Mutating a minibinder against a PadR family transcriptional regulator

The target is a PadR family transcriptional regulator from Actinomycetes: MDQDRRGQWLRGVLAPCVLALVAERESYGYELAQSLDAAGLGPIQGGTLYPVLLRLQRFGLVTASWRDGTAGPARKYYRITAAGRETLRHATADWQEFSAGVASILREGR

The starting design is a helical minibinder of 93 residues: DKLLKKFHKQFIKAEKALEKLLQEKNIDLKEFTKNFFILEKAFNDLLKYFAKESKEKGDKKILEDFKNSDEFQWFPVYKSVYKKLLKKDKEKQ

A model of the two together, with the target as the first chain:
Amino acid sequence: MDQDRRGQWLRGVLAPCVLALVAERESYGYELAQSLDAAGLGPIQGGTLYPVLLRLQRFGLVTASWRDGTAGPARKYYRITAAGRETLRHATADWQEFSAGVASILREGR
Amino acid sequence: DKLLKKFHKQFIKAEKALEKLLQEKNIDLKEFTKNFFILEKAFNDLLKYFAKESKEKGDKKILEDFKNSDEFQWFPVYKSVYKKLLKKDKEKQ
């Protein structure tokens, strides 16, 4: 995939993707980056991922808590909120409609 | 260990204060600056701690794990936010 095109499209969908991953389970940044990479959306740099997490938290879509690193680094875990689940449901439906429209036009390259 | 717990506590406390400040309509730049420098000192203390531990134990994974940690990754995010707030404040002058 063209790297410029990938970056342009990713900026539009990264927030709902991160929200969906947090909805599946409580997660922290490194784990989220690994999950995005495994889905073929990576590698995602911290400079891209962490501002998205900040925005999701500021909008009340996730909550976060730090967990002490007894012998290692502390980790900031994210849990989805009720507002986050509602937003995810709407974003998923919106994406399905939008992507179907795009696919209809891109069929056979017209 | 007590030293590591102190550094984590200092970082987390400062990060929570900065996070709370970002929720406000009008961000108190003086208070943000104060907490950002506390965060920066705690970040540097943690970096130094894990670098020393990695060297003493001969285990490069210790420092590598810290560089992948949330403490390491969040610091540059808050630094970038702080720089933007400073620029915005100067433009109001």

The site on the target comprises a helical face bearing Y50, P51, L54, Q57 and R58, strands carrying W66 and K76, and a loop from D68 to A74. Binder helix 1 runs from that loop past target W66 to Q57 and R58, while helix 4 covers target Y50, W66 and K76. All structures and binding effects described here are computed, not measured.

Each variant is made from the working design, the best so far, which at first is the starting sequence. Residues belong to the binder unless assigned to the target.

With I12L and F66A, the binder is predicted to bind the target less readily. Leucine at position 12 in helix 1 still rests against target W66, but alanine at position 66 in helix 3 no longer reaches target P73. L4, H8 and E71 also lose contacts with the target loop. The cost cannot be assigned to either mutation alone, and neither is kept.

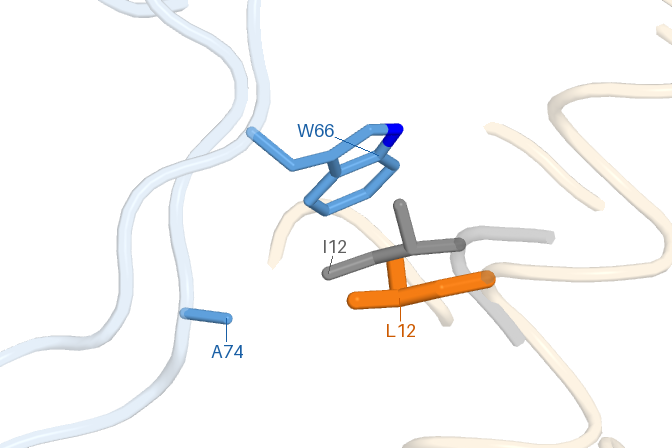
I12L beside target W66 and A74, with the old side chain gray, the new one orange and target residues blue. Dashes in these pictures mark polar contacts in a single prediction; a bond that most other predictions lack is treated as absent in the text.

Q23K is predicted to be neutral for binding. This helix 1 glutamine only grazes target Q57 and R58, and lysine makes no lasting contact, so there seems to be little to lose in this setting. The working design is unchanged.

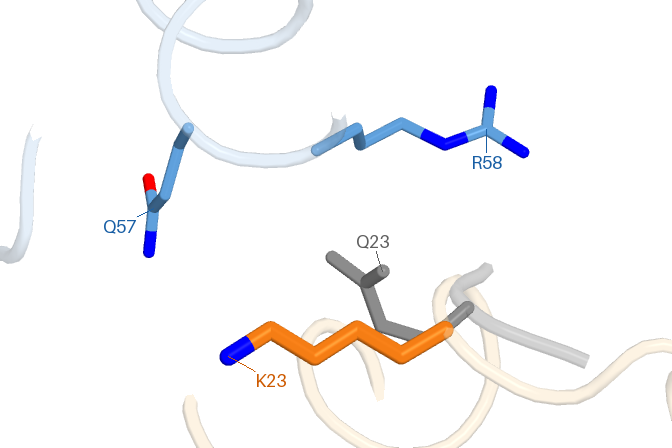
Q23K with target Q57 and R58.

The binder with S69I and Q73I is predicted to underperform the working design by a wide margin. S69, in the loop before helix 4, lies against target P73, and Q73, within that helix, against target Y50. The variant cannot be placed reliably on the target. Branched, nonpolar side chains may fit poorly here, but there are no new contacts to show which is responsible. Both are dropped.

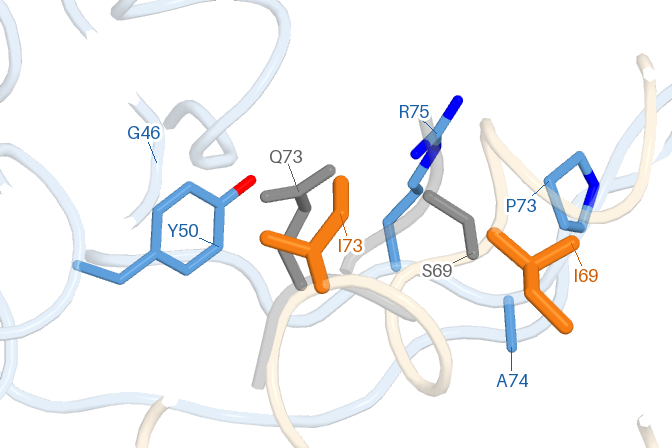
S69I and Q73I with target G46, Y50, P73, A74 and R75.

Judged against the working design, F11V with D70A confers greatly diminished predicted binding. D70 in helix 4 hydrogen bonds to target Y50 and the backbone of target K76, and nestles against target W66 and R75. Alanine has no side-chain acceptor and merely brushes the tyrosine. In helix 1, valine loses the contact that F11 makes with target W66, and the binder shifts on the site. Either loss could matter, and the pair is rejected.

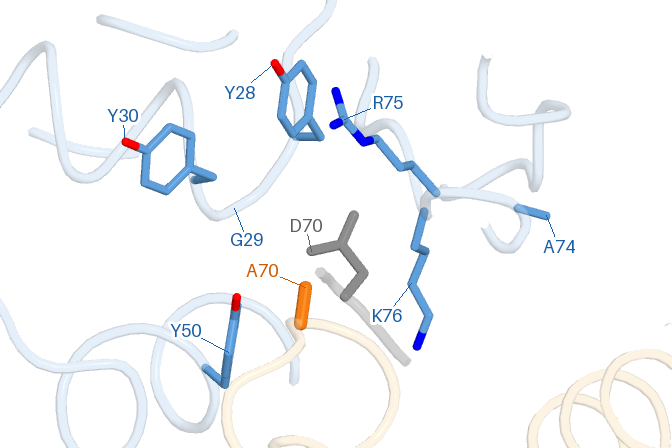
D70A among target residues including Y50, R75 and K76.

Modelled with the target, the variant carrying E15K and D65H appears to be a far weaker binder. E15 in helix 1 hydrogen bonds to target W66 and forms a salt bridge with target K76, whereas D65 in helix 3 only skims target P73. No dependable binding arrangement emerges for the variant. Repulsion between K15 and target K76 is a plausible cause, although D65H may contribute. Neither is retained.

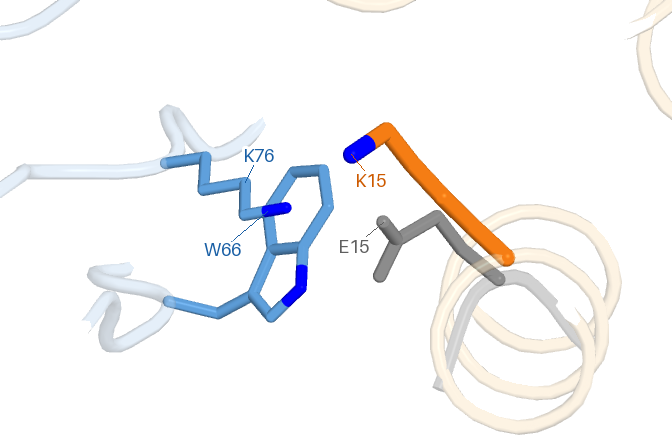
E15K with target W66 and K76.

Given E71F and V77M, both in helix 4, the binder is expected to bind about as before. Phenylalanine gives up the glutamate's hydrogen bond to the backbone of target A74, but keeps its packing and adds target P73. Methionine trades target Y50 for L54 while staying on target P51. Meanwhile, H8 exchanges its backbone partners, target G69 and G72, for target A74. Gains and losses may cancel, and the working design stands.

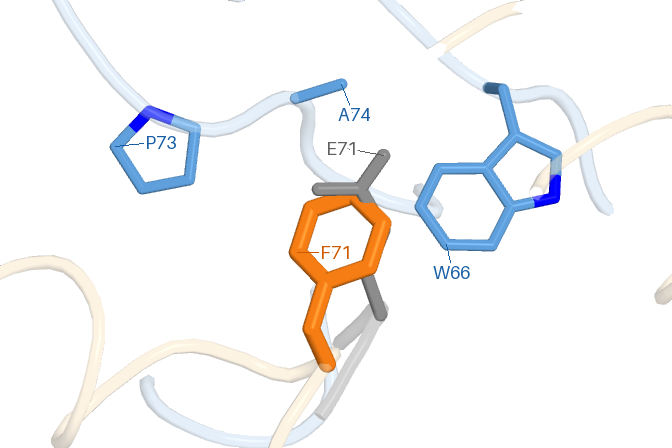
E71F with target W66, P73 and A74.

Q73H is computed to be neutral for binding. Like glutamine, histidine is polar and lies against target Y50. It also reaches target G46, but this brings no evident benefit, so Q73 stays.

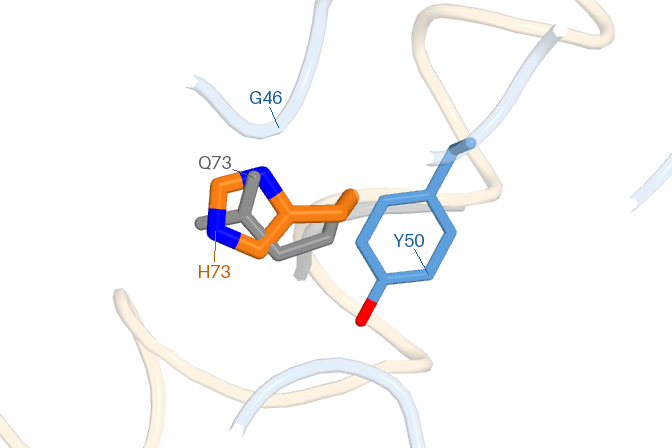
Q73H with target G46 and Y50.

The binder with H8W falls short of the working design in predicted binding. H8 in helix 1 hydrogen bonds to the backbone of target G69 and G72 and sits against target P73 and A74. Tryptophan retains only the contact with target A74, and both L4 and F50 of helix 2 lose their hold on the target loop. The larger ring probably keeps the loop from settling against the binder. Histidine is kept.

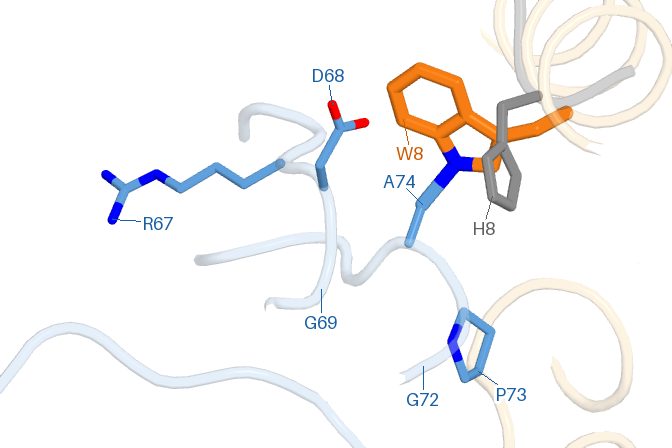
H8W at the target loop, including G69, G72, P73 and A74.

Relative to the working design, I12V with F66L confers essentially no change in predicted binding. Valine still meets target W66, while leucine loses target P73. L4 and H8 give up loop contacts, but L22 gains target R58 and the backbone of N68 hydrogen bonds to target R75, perhaps in compensation. Losing the F66 contact therefore need not be costly, and does not by itself explain the first variant. Neither mutation is adopted.

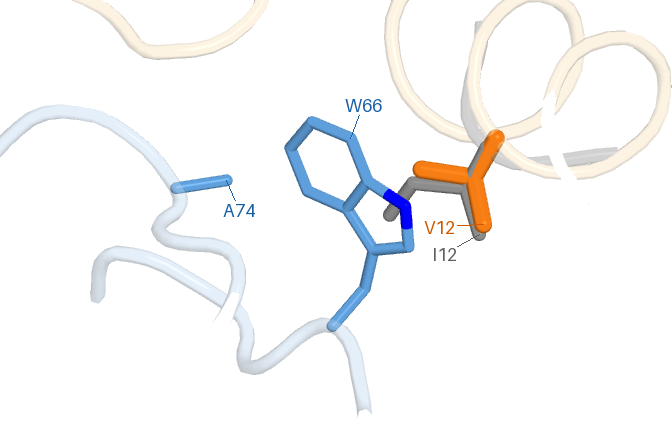
I12V with target W66 and A74.

In the modelled complex, the E19I variant appears to be a stronger binder. E19 in helix 1 hydrogen bonds to target Q57 and pairs with target K76. Isoleucine can do neither, but still packs against target Q57. A turn along the helix, L22 gains packing on target R58 and Q23 a hydrogen bond to the backbone of target Q57, although L4 and H8 lose loop contacts.

Exposed polar interactions compete with water and often contribute little. A nonpolar side chain here may instead seat this end of the helix more closely. E19I enters the working design.

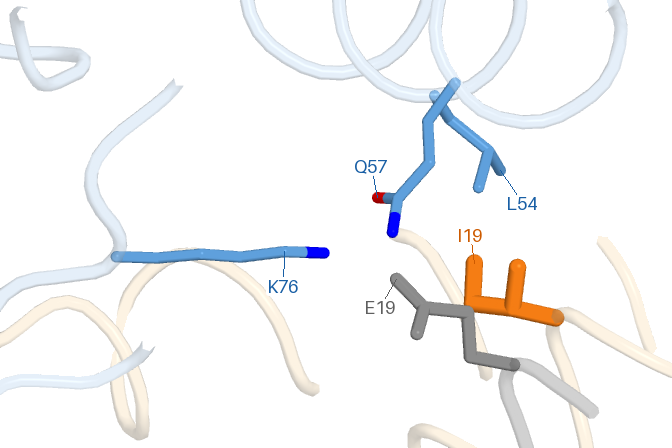
E19I with target L54, Q57 and K76.

With Q23K added to this new background, the binder is predicted to bind much less readily. Lysine stays against target R58 but lacks the glutamine's new hydrogen bond to target Q57. Backbone hydrogen bonds from N68 to target R75 and from D70 to target A74 also disappear. These losses may contribute, though they do not clearly account for so large an effect. A mutation that is neutral in one background can be costly in another, and Q23 remains.

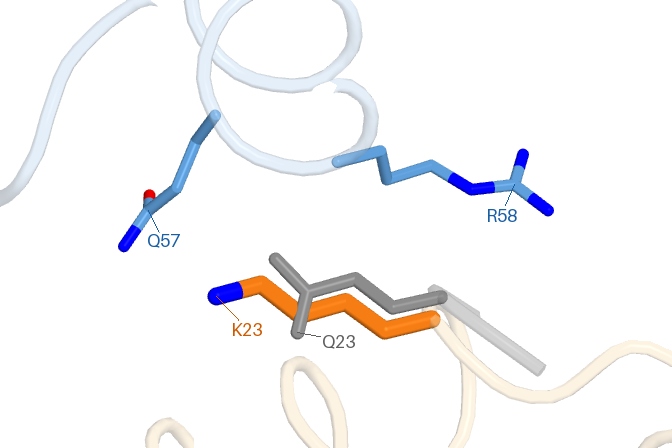
Q23K in the E19I background, with target Q57 and R58.

The combination of E15D and W74V is predicted to be favorable for binding. The shorter aspartate preserves the hydrogen bond to target W66 and the salt bridge with target K76. In helix 4, W74 spreads across target Y50, L53, L54, K76 and Y78, whereas valine touches only target Y50. Elsewhere some hydrogen bonds lapse, but L4 returns to target A71 and H8 regains its bond to the backbone of target G72.

Smaller side chains may let the binder engage the target's loop and helical face together, although their separate effects are unknown. Both mutations join E19I in the working design.

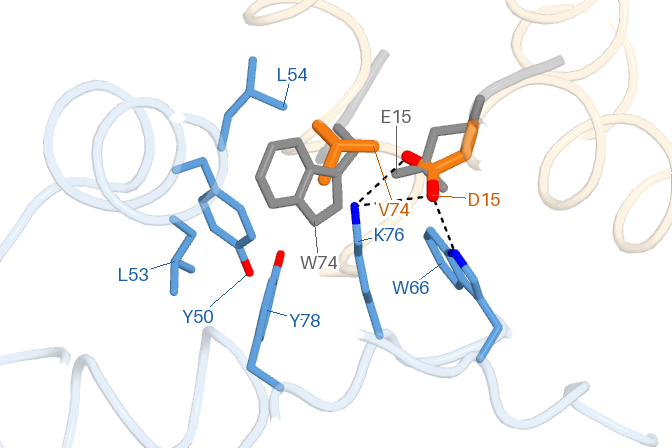
E15D and W74V with target Y50, L53, L54, W66, K76 and Y78.

The binder with Q73G matches the working design in predicted binding. Glycine gives up nearly all contact with target Y50, while D70 gains a hydrogen bond to the backbone of target G29. Together with Q73H, this suggests that the glutamine itself contributes little. The mutation is not carried forward.

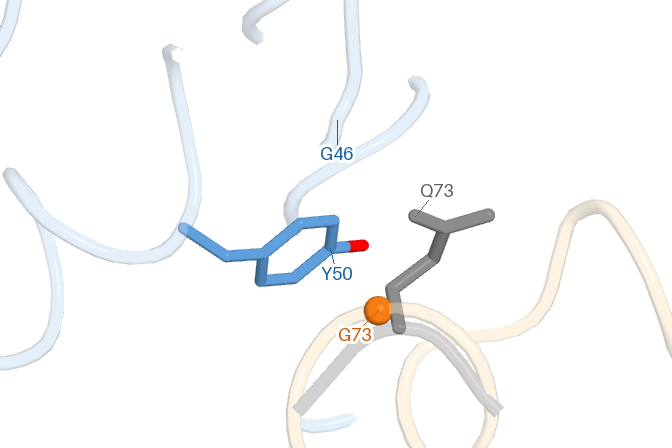
Q73G with target G46 and Y50.

Compared with the working design, Q23K with Y82H leaves computed binding about the same. Lysine again keeps target R58 and loses the hydrogen bond to target Q57. Position 82 in helix 4 makes no persistent contact with either side chain. The Q23 hydrogen bond is thus not always needed, but the contacts do not reveal whether the altered background or Y82H makes lysine tolerable. Both are set aside.

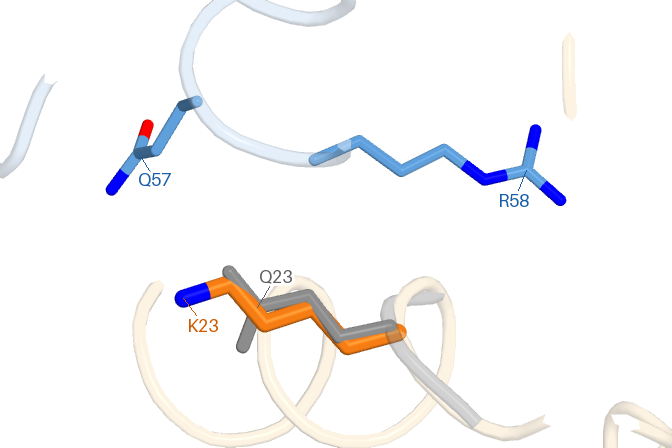
Q23K from the variant that also carries Y82H, with target Q57 and R58.

When modelled, the variant with H8D and I12L seems a much weaker binder. In the working design, H8 fits against the target loop and bonds to the backbone of target G72, while I12 touches target W66. The variant has no reliable placement. Aspartate lacks histidine's ring and cannot normally donate a hydrogen bond, which could loosen the loop contact. However, I12L also appears in an earlier unfavorable pair and may share the cost. Neither is kept.

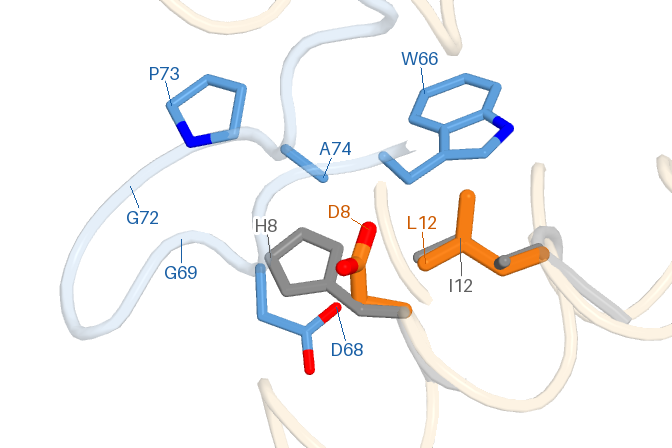
H8D and I12L laid onto the working design's pose, with target residues including W66, G69, G72 and P73.

Carrying K25P, the binder is expected to bind much as before. Position 25 lies in the loop after helix 1, where neither residue keeps contact with the target, and the loop apparently accommodates proline's restricted backbone. K25 stays.

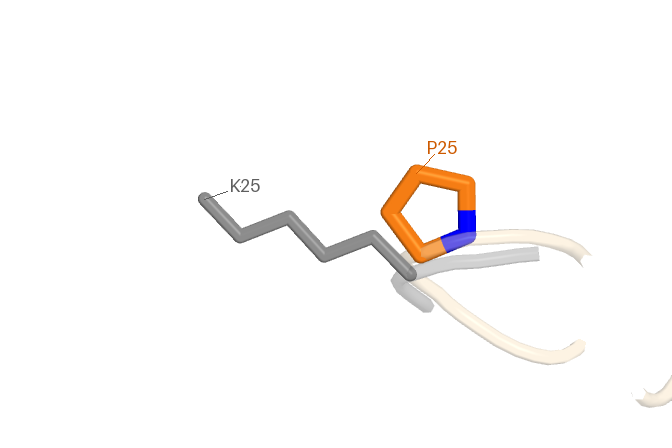
K25P, with no target residue near enough to be drawn.

The best design overall carries E15D, E19I and W74V, and is predicted to bind far better than the start, with a confidently modelled interface. Its sequence is: DKLLKKFHKQFIKADKALIKLLQEKNIDLKEFTKNFFILEKAFNDLLKYFAKESKEKGDKKILEDFKNSDEFQVFPVYKSVYKKLLKKDKEKQ

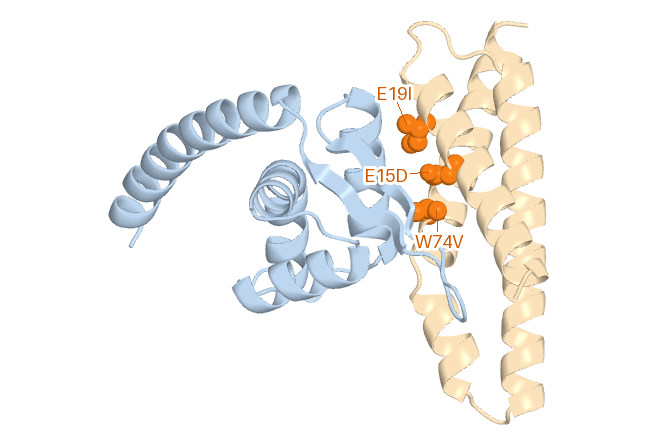
The final complex, with the target pale blue, the binder pale orange and the side chains from E15D, E19I and W74V as orange spheres.

The predictions favor a binder that surrounds target W66 with F11, I12 and E71, and offers target K76 an acidic side chain at position 15. They favor keeping D70 to link target Y50 with the backbone of target K76, though the evidence for these positions comes from paired mutations. At the target loop they prefer histidine at position 8, accompanied by L4, F50 and F66. On the helical face they favor nonpolar I19 beside L22, with glutamine the safer choice at 23, and compact V74 when paired with D15.

Position 73 accepts histidine or glycine without predicted gain. The changes to avoid are tryptophan at position 8 and the pairs I12L with F66A, S69I with Q73I, F11V with D70A, E15K with D65H, and H8D with I12L.